# Design review: an antibody Fv against PrtN

The target is the pyocin activator protein PrtN from Gammaproteobacteria.

Target sequence: MALPSEPTTRSLLAEKFNYQPFIPLVEVAELLFGMSATTIKRKAAQQDLPFPVVRLSGSQKSPWLVSFDDLVKFVERKRLQNEKIWKKNNGSRRVSFRY

Starting Fv, with VH and VL each numbered sequentially: VH: EVQLVQSGAEVKKPGSSVKVSCKASGGTSKRYLVSWVRQAPGQGLEWMGGIVPIIDLPNYAQKFQGRVTITADESTSTAYMELSSLRSEDTAVYYCARWVVSEDSITISWGQGTLVTVSS VL: NFMLTQPHSVSESPGKTVTISCTRSSGSIGDNYVYWYQQRPGSAPTTVIYRFDERASGVPDRFSGSIDSSSNSASLTISGLKTEDEADYYCQSADISTRTYVFGGGTKLTVL

Modelled complex:
Amino acid sequence: MALPSEPTTRSLLAEKFNYQPFIPLVEVAELLFGMSATTIKRKAAQQDLPFPVVRLSGSQKSPWLVSFDDLVKFVERKRLQNEKIWKKNNGSRRVSFRY
Amino acid sequence: EVQLVQSGAEVKKPGSSVKVSCKASGGTSKRYLVSWVRQAPGQGLEWMGGIVPIIDLPNYAQKFQGRVTITADESTSTAYMELSSLRSEDTAVYYCARWVVSEDSITISWGQGTLVTVSS
Amino acid sequence: NFMLTQPHSVSESPGKTVTISCTRSSGSIGDNYVYWYQQRPGSAPTTVIYRFDERASGVPDRFSGSIDSSSNSASLTISGLKTEDEADYYCQSADISTRTYVFGGGTKLTVL
């Protein structure tokens, strides 16, 4: 018996993505970072991106994907980093930024 | 084919704010970037920032951080750029550009531009 | 932070070939796509090249883009020059670490 689920911000954002659990990395990487295809493939194979990526089949020819959940986590981390920069009027420490 | 129509020219005093709109028609993709670019008289193109509307993720050039706010309303297919604390050097034509990216294709469409004049 | 450096102006006769360079000051040119835009006086820019070397729809095949890792640069090449090609040309690329874009300074092409 499944328990009733409550709406979440994540479930509302999932509707905007037409409930796709995985998104092609090439679309995200160019839109967010301006990465070329060569860079995308290299960083995906090394797991050197700011979120985990997968191939859903065992084939080396399968596209790289990022889960919707991991993309949302990345976005929220960036929003928090930007908020910390805005609030640094109480400190002199520089915020390091990668991705 | 997507067409971008921007709001009309504005004349502003120093210290005020301006908000330029960019309405898209003809497109159906939800996965796109709207970029804002300005061009001062006789100068080159300067990137100000952009937004990925489906995830509501803006990003700004460091020069404009704190003065620019970029938003989008997906229900009306309209993006907005607001620049505050205007100075005379903010006099420029402001362009929006819409980037639609897929595995196999990319389209970048440009709006017609909006002249913003900042003068006393 | 990086810069894209273009020549301020280039000129050439109708029917000839011109190449406009775009040199990246730091980071590898091949890590981020390069886009090329054409702007005629008084007009909005239009896109001529996507993703290093892909022509936008309606752009004649005499326009081509390329990159060269050894010089860390991109190039826009226009063969069979026509007077209608006279315009300003801008390259654009990104910085992965900051997720920001940068334009080159622009190149005025004159067709004599």
């Amino acid at each position: 018996m499944a328990l009733p689920s409550e709406p979440t911000t994540r479930s509302l954002l999932a509707e905007k993505f037409n409930y796709q659990p995985f998104i092609p990395l090439v679309e995200v990487a160019e839109l967010l970072f301006g990465m070329s295809a060569t860079t995308i493939k290299r960083k995906a194979a090394q797991q050197d991106l700011p979120f985990p990526v997968v191939r859903l089949s065992g084939s080396q020819k399968s596209p790289w994907l990022v889960s919707f959940d991991d993309l949302v986590k990345f976005v929220e981390r960036k929003r928090l980093q930007n908020e910390k920069i805005w609030k640094k009027n109480n400190g002199s420490r520089r915020v390091s930024f990668r991705y | 084919e997507v067409q971008l129509v921007q709001s009309g020219a504005e004349v502003k005093k120093p210290g005020s704010s301006v908000k330029v709109s960019c309405k898209a028609s003809g497109g159906t993709s939800k996965r796109y970037l709207v970029s804002w670019v300005r061009q001062a008289p006789g100068q080159g193109l300067e990137w100000m920032g952009g937004i990925v509307p489906i995830i509501d993720l803006p990003n700004y050039a460091q020069k404009f951080q704190g003065r620019v706010t970029i938003t989008a309303d997906e229900s009306t297919s309209t993006a907005y750029m607001e620049l505050s604390s205007l100075r005379s050097e903010d006099t420029a034509v402001y362009y929006c550009a819409r980037w639609v990216v897929s595995e196999d294709s990319i389209t970048i469409s440009w709006g017609q531009g909006t002249l913003v004049t900042v003068s006393s | 932070n990086f810069m894209l450096t273009q020549p301020h102006s280039v000129s050439e006769s109708p029917g000839k070939t011109v190449t406009i360079s775009c040199t990246r000051s730091s980071g590898s040119i091949g890590d981020n796509y390069v886009y090329w835009y054409q702007q005629r006086p008084g007009s909005a820019p239009t896109t001529v090249i996507y993703r290093f070397d892909e022509r936008a729809s309606g752009v004649p095949d005499r326009f081509s883009g390329s990159i060269d890792s050894s010089s860390n640069s991109a190039s826009l090449t226009i063969s069979g020059l026509k007077t209608e090609d006279e315009a300003d040309y801008y390259c654009q690329s990104a910085d992965i670490s900051t997720r920001t874009y940068v334009f080159g300074g622009g190149t005025k092409l004159t067709v004599l």

Every structure and outcome here is a computed prediction, with no binding measurements behind it.

## Round 1: VL position 97

With VL p.Ser97Ile, the predicted affinity for the target stays about where it was. Neither serine nor isoleucine makes a lasting target contact from this CDR-L3 position, so the extra hydrophobic surface probably has little to bury itself against. Nearby, VL Arg99 loses its packing against target Leu32 at no evident cost. The starting design remains the reference.

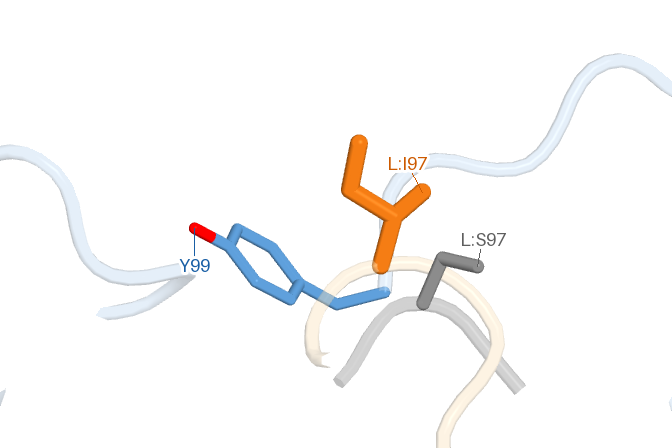
VL p.Ser97Ile beside target Tyr99, with the old side chain in gray, the new one in orange and the target in blue. Each close-up shows one of several predicted models, with close polar atoms joined by dashes; the description keeps to bonds found in a majority of the models.

## Round 2: VL positions 32, 52 and 96

Predicted affinity following VL p.Asn32Leu, p.Phe52His and p.Ile96Val turns out far lower. In the reference, VL Asn32 hydrogen-bonds to the backbone of target Phe33 and Gly34, VL Phe52 rests against target Ser36, and VL Ile96 covers target Phe33 and Met35.

The variant cannot be placed reliably on the target. Leucine's inability to make the asparagine's side-chain hydrogen bonds is a plausible cause, but the three effects cannot be separated. None of the mutations is kept.

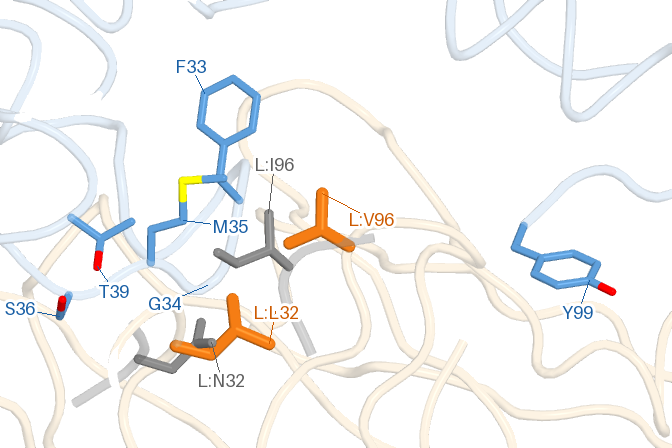
VL p.Asn32Leu and p.Ile96Val with target Phe33, Gly34, Met35 and Ser36.

## Round 3: VH position 33 and VL position 33

Swap in VH p.Leu33Gly and VL p.Tyr33Val and the Fv ends up a weaker binder in the prediction. VH Leu33 only grazes target Leu31, whereas VL Tyr33 lies across target Glu30, Met35 and Ser36 and hydrogen-bonds to the target backbone at Gly34 and Ala37.

Valine is probably too small to cover that surface, and glycine may loosen CDR-H1, though there is no dependable pose to check either idea. The reference stands.

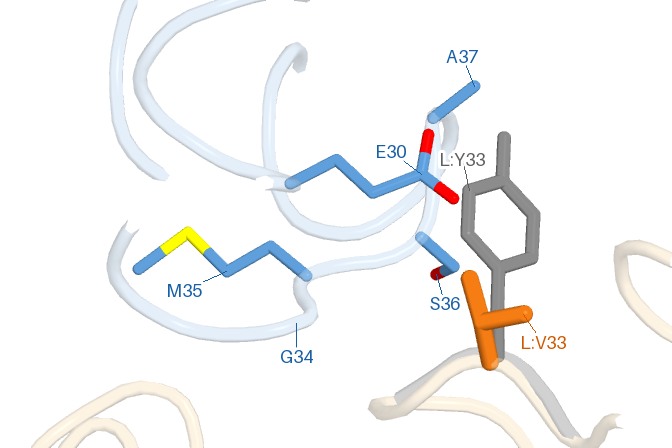
VL p.Tyr33Val, laid onto the reference pose, with target Glu30 and Gly34 to Ala37.

## Round 4: VL positions 51, 99 and 101

I'd call the combination of VL p.Arg51Lys, p.Arg99Phe and p.Tyr101Asp a heavy loser for predicted binding. In the reference, VL Arg51 forms a salt bridge with target Glu30, VL Arg99 leans on target Leu32 and Phe33, and VL Tyr101 skims target Glu30, Leu31 and Gly34.

An aspartate near that glutamate could be repelled, but the variant's placement is uncertain and no single mutation can be blamed. All three are dropped.

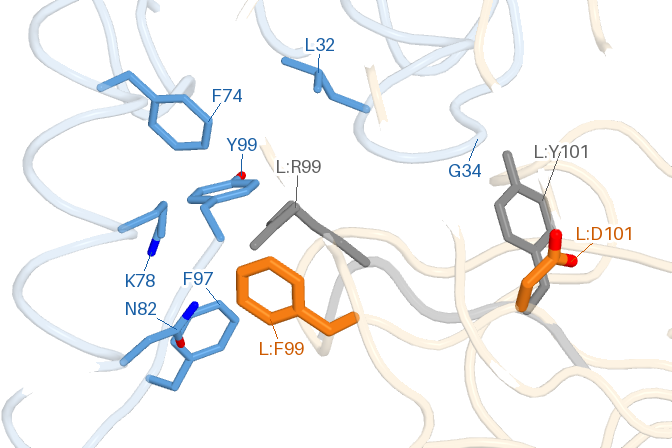
VL p.Arg99Phe and p.Tyr101Asp, laid onto the reference pose, with target residues including Leu32, Gly34 and Phe74.

## Round 5: VL position 31

With VL p.Asp31Thr, the modelled affinity falls. This CDR-L1 aspartate forms a salt bridge with target Arg42, hydrogen-bonds to target Thr39 and pairs backbone to backbone with target Ser36. The variant yields no trustworthy pose. Threonine can still hydrogen-bond but carries no charge, so the missing salt bridge is a likely cause. VL Asp31 stays.

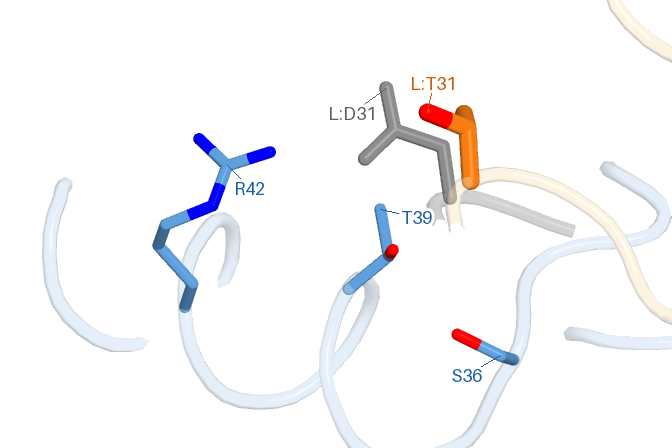
VL p.Asp31Thr with target Ser36, Thr39 and Arg42.

## Round 6: VH position 54

Computed affinity following VH p.Ile54Gln turns out essentially unchanged. The CDR-H2 isoleucine sits against target Lys16 and Phe17. Glutamine keeps both contacts and adds a hydrogen bond to that lysine's backbone, which may only repay the cost of taking a polar group out of water. The reference keeps isoleucine.

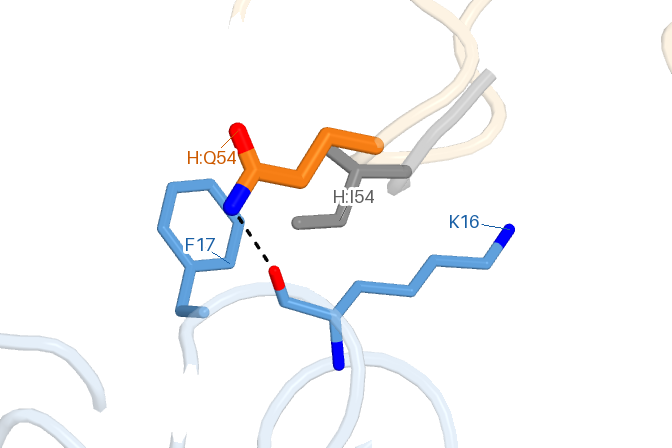
VH p.Ile54Gln with target Lys16 and Phe17.

## Round 7: VL position 96

Swap in VL p.Ile96Ser and the Fv is predicted to be a stronger binder. The isoleucine packs against target Phe33 and Met35, while serine instead hydrogen-bonds to the backbone of target Phe33. CDR-L1 also adjusts, with a backbone hydrogen bond to target Thr39 passing from VL Asp31 to VL Gly30.

Despite its hydrophobic side chains, this target loop seems better served by a small polar partner for its backbone. The variant becomes the reference.

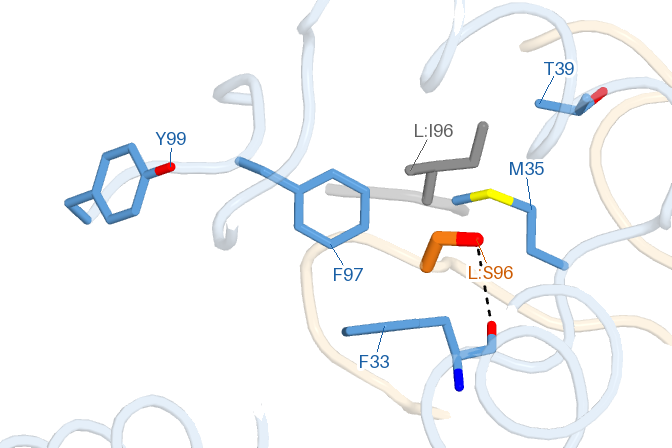
VL p.Ile96Ser with target Phe33, Met35 and Thr39.

## Round 8: VH positions 57 and 103, VL position 51

I'd call VH p.Leu57Ile and p.Glu103Arg, together with VL p.Arg51Ser, a loser for modelled binding. Either residue at VH 57 touches target Lys78. VH Arg103 turns a like-charge approach to target Glu27 into a salt bridge, but gives up packing against target Val26.

VL Ser51 loses the arginine's salt bridge and packing with target Glu30, and neighbouring contacts rearrange. That loss may outweigh the new charge pair, although this round does not isolate it. The reference is unchanged.

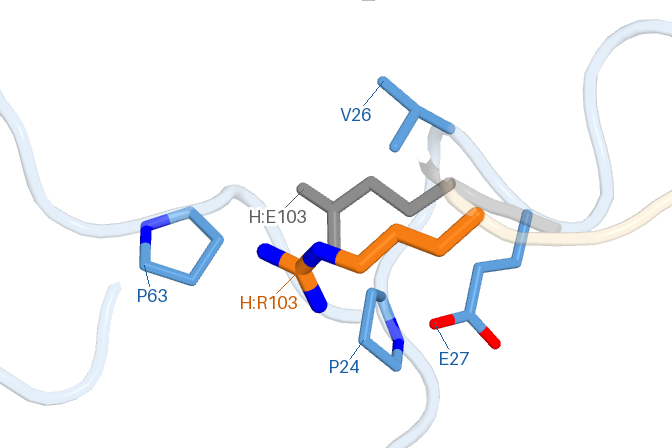
VH p.Glu103Arg with target Pro24, Val26, Glu27 and Pro63.

## Round 9: VH position 55 and VL position 30

With VH p.Ile55Phe and VL p.Gly30Asp, the predicted affinity rises. VH Ile55 packs against target Val75, and phenylalanine extends this to target Leu13, Phe17, Leu32 and Leu71 while keeping a backbone hydrogen bond to target Arg79. VL Asp30 retains the backbone bond to target Ser36 but loses the one to target Thr39.

Fuller hydrophobic packing is a tempting explanation, yet either mutation could be responsible. Both enter the reference.

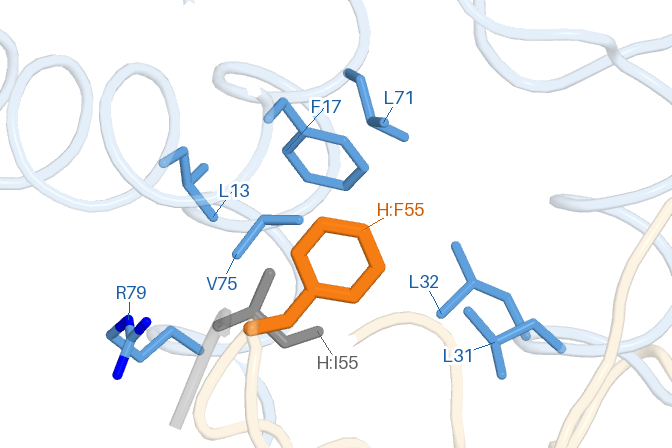
VH p.Ile55Phe with target Leu13, Phe17, Leu32, Leu71, Val75 and Arg79.

## Round 10: VL position 35

Expected affinity following VL p.Tyr35Arg turns out much the same. The tyrosine's hydrogen bond to target Glu30 becomes a salt bridge, while contacts elsewhere lapse, including VL Arg51's packing against that glutamate. Since VL Arg51 already supplies a countercharge, a second may add little. The mutation is not carried forward.

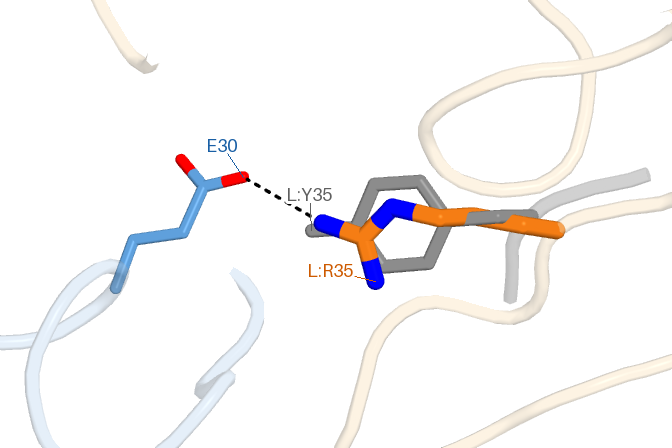
VL p.Tyr35Arg with target Glu30.

## Round 11: VH position 57

Swap in VH p.Leu57Tyr and the Fv ends up a stronger binder in the model. Leucine lies against target Lys78, whereas tyrosine meets target Val75, and its ring may suit this hydrophobic stretch of helix better.

Part of the gain could be indirect: VH Arg31 now reaches target Ile23 and VL Ser96 packs against target Phe33, though a few other contacts disappear. This variant is the new reference.

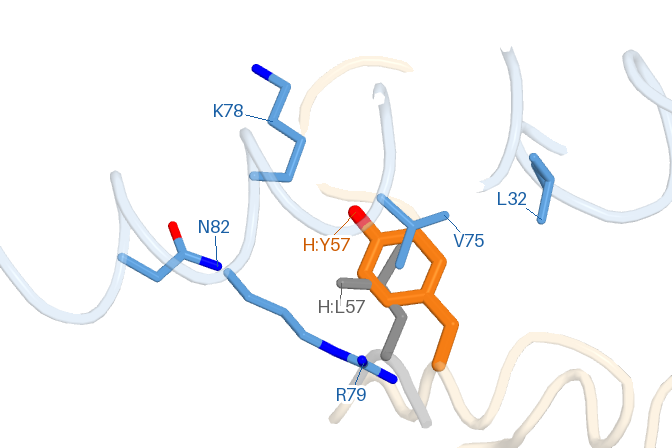
VH p.Leu57Tyr with target Leu32, Val75, Lys78 and Arg79.

## Round 12: VH position 31

I'd call VH p.Arg31Ile a major loser for predicted binding. The CDR-H1 arginine forms a salt bridge with target Glu27 and packs against target Ile23 and Leu31. Isoleucine contacts target Phe17 and Leu31 but cannot pair with the acid.

The pose shifts, and VH Phe55 loses its backbone bond to target Arg79, suggesting that the positive charge helps hold VH in position. The reference keeps arginine.

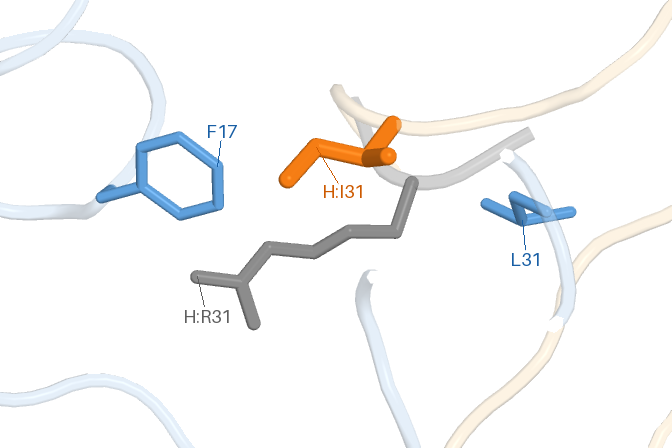
VH p.Arg31Ile with target Phe17 and Leu31, the reference binder laid onto the new pose.

## Round 13: VH position 55

With VH p.Phe55Ile, the computed affinity stays roughly level. Isoleucine gives up target Leu71 but keeps the packing against target Leu32, Phe68 and Val75, as well as the backbone bond to target Arg79.

The patch apparently does not require an aromatic ring here. This also cautions against crediting round 9 to phenylalanine alone, although VH 57 has changed since then. The reference retains VH Phe55.

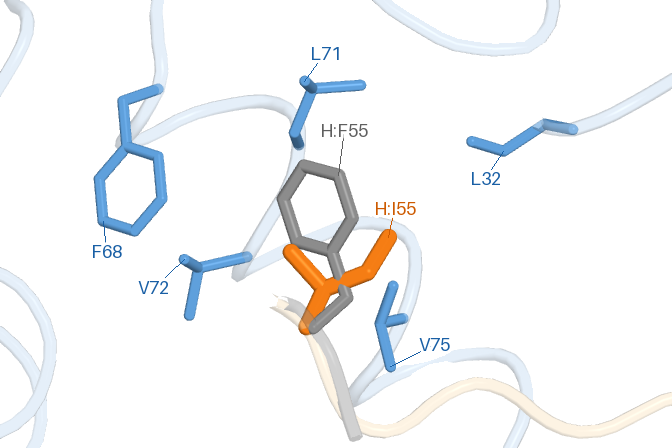
VH p.Phe55Ile with target Leu32, Phe68, Leu71, Val72 and Val75.

## Round 14: VH position 56

Predicted affinity following VH p.Asp56Gln turns out lower. The CDR-H2 aspartate holds target Arg79 through a salt bridge and a backbone hydrogen bond, while neutral glutamine makes no persistent target contact. A new salt bridge between VH Glu74 and target Lys16 evidently does not compensate. The negative charge seems to matter, and VH Asp56 stays.

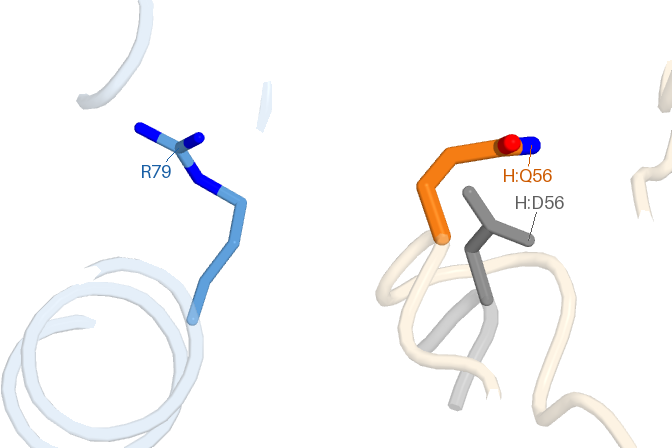
VH p.Asp56Gln with target Arg79.

## Round 15: VH positions 31, 55 and 106

Swap in VH p.Arg31Lys, p.Phe55Leu and p.Ile106Val and the Fv is expected to bind more strongly. VH Lys31 preserves the salt bridge with target Glu27 and packs against it instead of target Ile23 and Leu31. VH Leu55 adds target Val72 to the phenylalanine's packing partners but loses the backbone bond to target Arg79. Either residue at VH 106 only brushes target Glu30.

VH Tyr57 also gains contact with target Leu32 and Phe74. CDR-H2 may be seated more snugly, but the credit belongs to the whole set, which enters the reference.

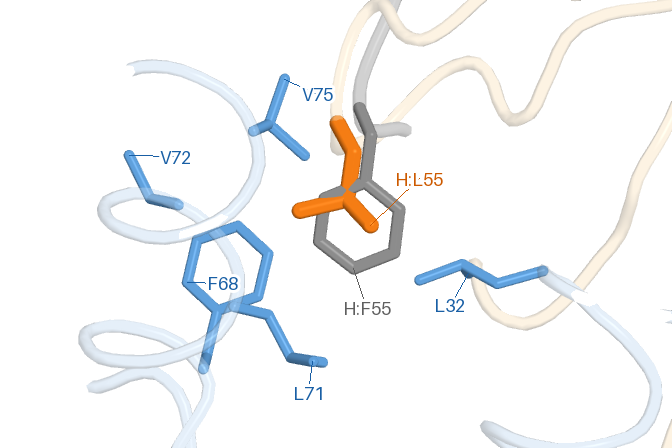
VH p.Phe55Leu with target Leu32, Phe68, Leu71, Val72 and Val75.

## Round 16: VL position 96

I'd call VL p.Ser96Leu a loser for computed binding. Leucine trades the serine's hydrogen bond to the backbone of target Phe33 for packing against target Met35. VH Val52 and VH Glu103 also lose contact with target Leu32 and Val26, respectively. As in round 7, the backbone bond appears to be worth more than hydrophobic bulk, and serine stays.

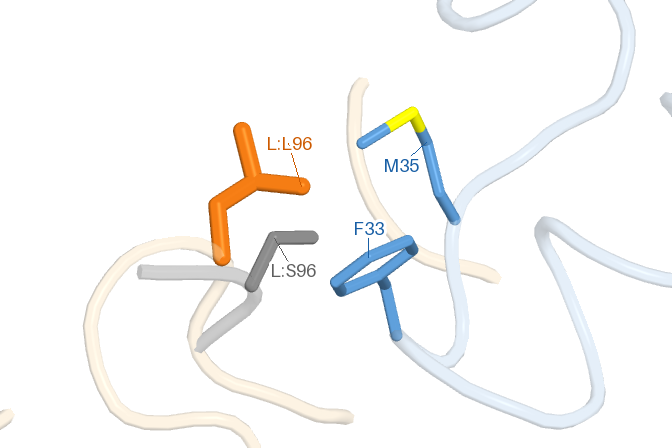
VL p.Ser96Leu with target Phe33 and Met35.

## Round 17: VH positions 57 and 102, VL position 97

With VH p.Tyr57Leu, VH p.Ser102Thr and VL p.Ser97Asp, the modelled affinity falls. VH Leu57 keeps target Val75 but loses the tyrosine's contacts with target Leu32 and Phe74. VH 102 remains marginal to target Glu27, and VL 97 loses a glancing contact with target Tyr99.

Round 11 makes the missing ring the likeliest cause, though the other mutations may contribute. None is kept.

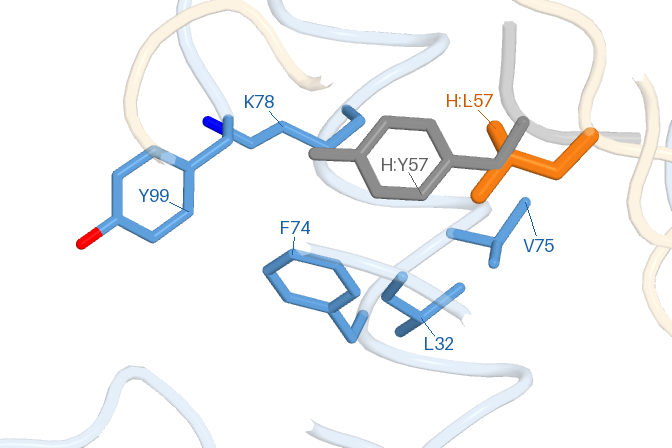
VH p.Tyr57Leu with target Leu32, Phe74, Val75 and Lys78.

## The best design and what the predictions favor

The variant from round 15 is the best overall, with predicted binding far stronger than the start's. It differs from the start by VH p.Arg31Lys, p.Ile55Leu, p.Leu57Tyr and p.Ile106Val, and by VL p.Gly30Asp and p.Ile96Ser.

Final Fv: VH: EVQLVQSGAEVKKPGSSVKVSCKASGGTSKKYLVSWVRQAPGQGLEWMGGIVPILDYPNYAQKFQGRVTITADESTSTAYMELSSLRSEDTAVYYCARWVVSEDSVTISWGQGTLVTVSS VL: NFMLTQPHSVSESPGKTVTISCTRSSGSIDDNYVYWYQQRPGSAPTTVIYRFDERASGVPDRFSGSIDSSSNSASLTISGLKTEDEADYYCQSADSSTRTYVFGGGTKLTVL

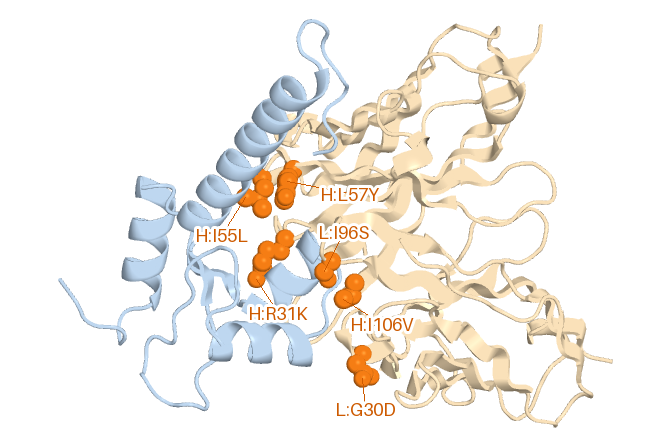
The final complex, with the target in pale blue, the binder in pale orange and side chains that differ from the start as orange spheres.

The predictions favor hydrophobic CDR-H2 side chains against the target's helical patch of Leu32, Phe68, Leu71, Val72, Phe74 and Val75. VH 55 accommodates leucine, isoleucine or phenylalanine, while VH 57 does better with tyrosine than with leucine.

They also favor complementary charges: lysine or arginine at VH 31 for target Glu27, aspartate at VH 56 for target Arg79, and aspartate at VL 31 for target Arg42. VL Arg51, facing target Glu30, looks worth keeping too, although it is only ever changed alongside other residues.

Along the target loop from Phe33 to Ser36, the preference is for hydrogen bonds to the backbone. Serine at VL 96 is the clearest case, with less direct support for VL Asn32 and VL Tyr33.

The changes to avoid are neutralizing those salt bridges and putting a bulky hydrophobic residue at VL 96. An extra hydrogen bond at VH 54, an extra positive charge at VL 35 and extra hydrophobic surface at VL 97 each bring no clear predicted gain.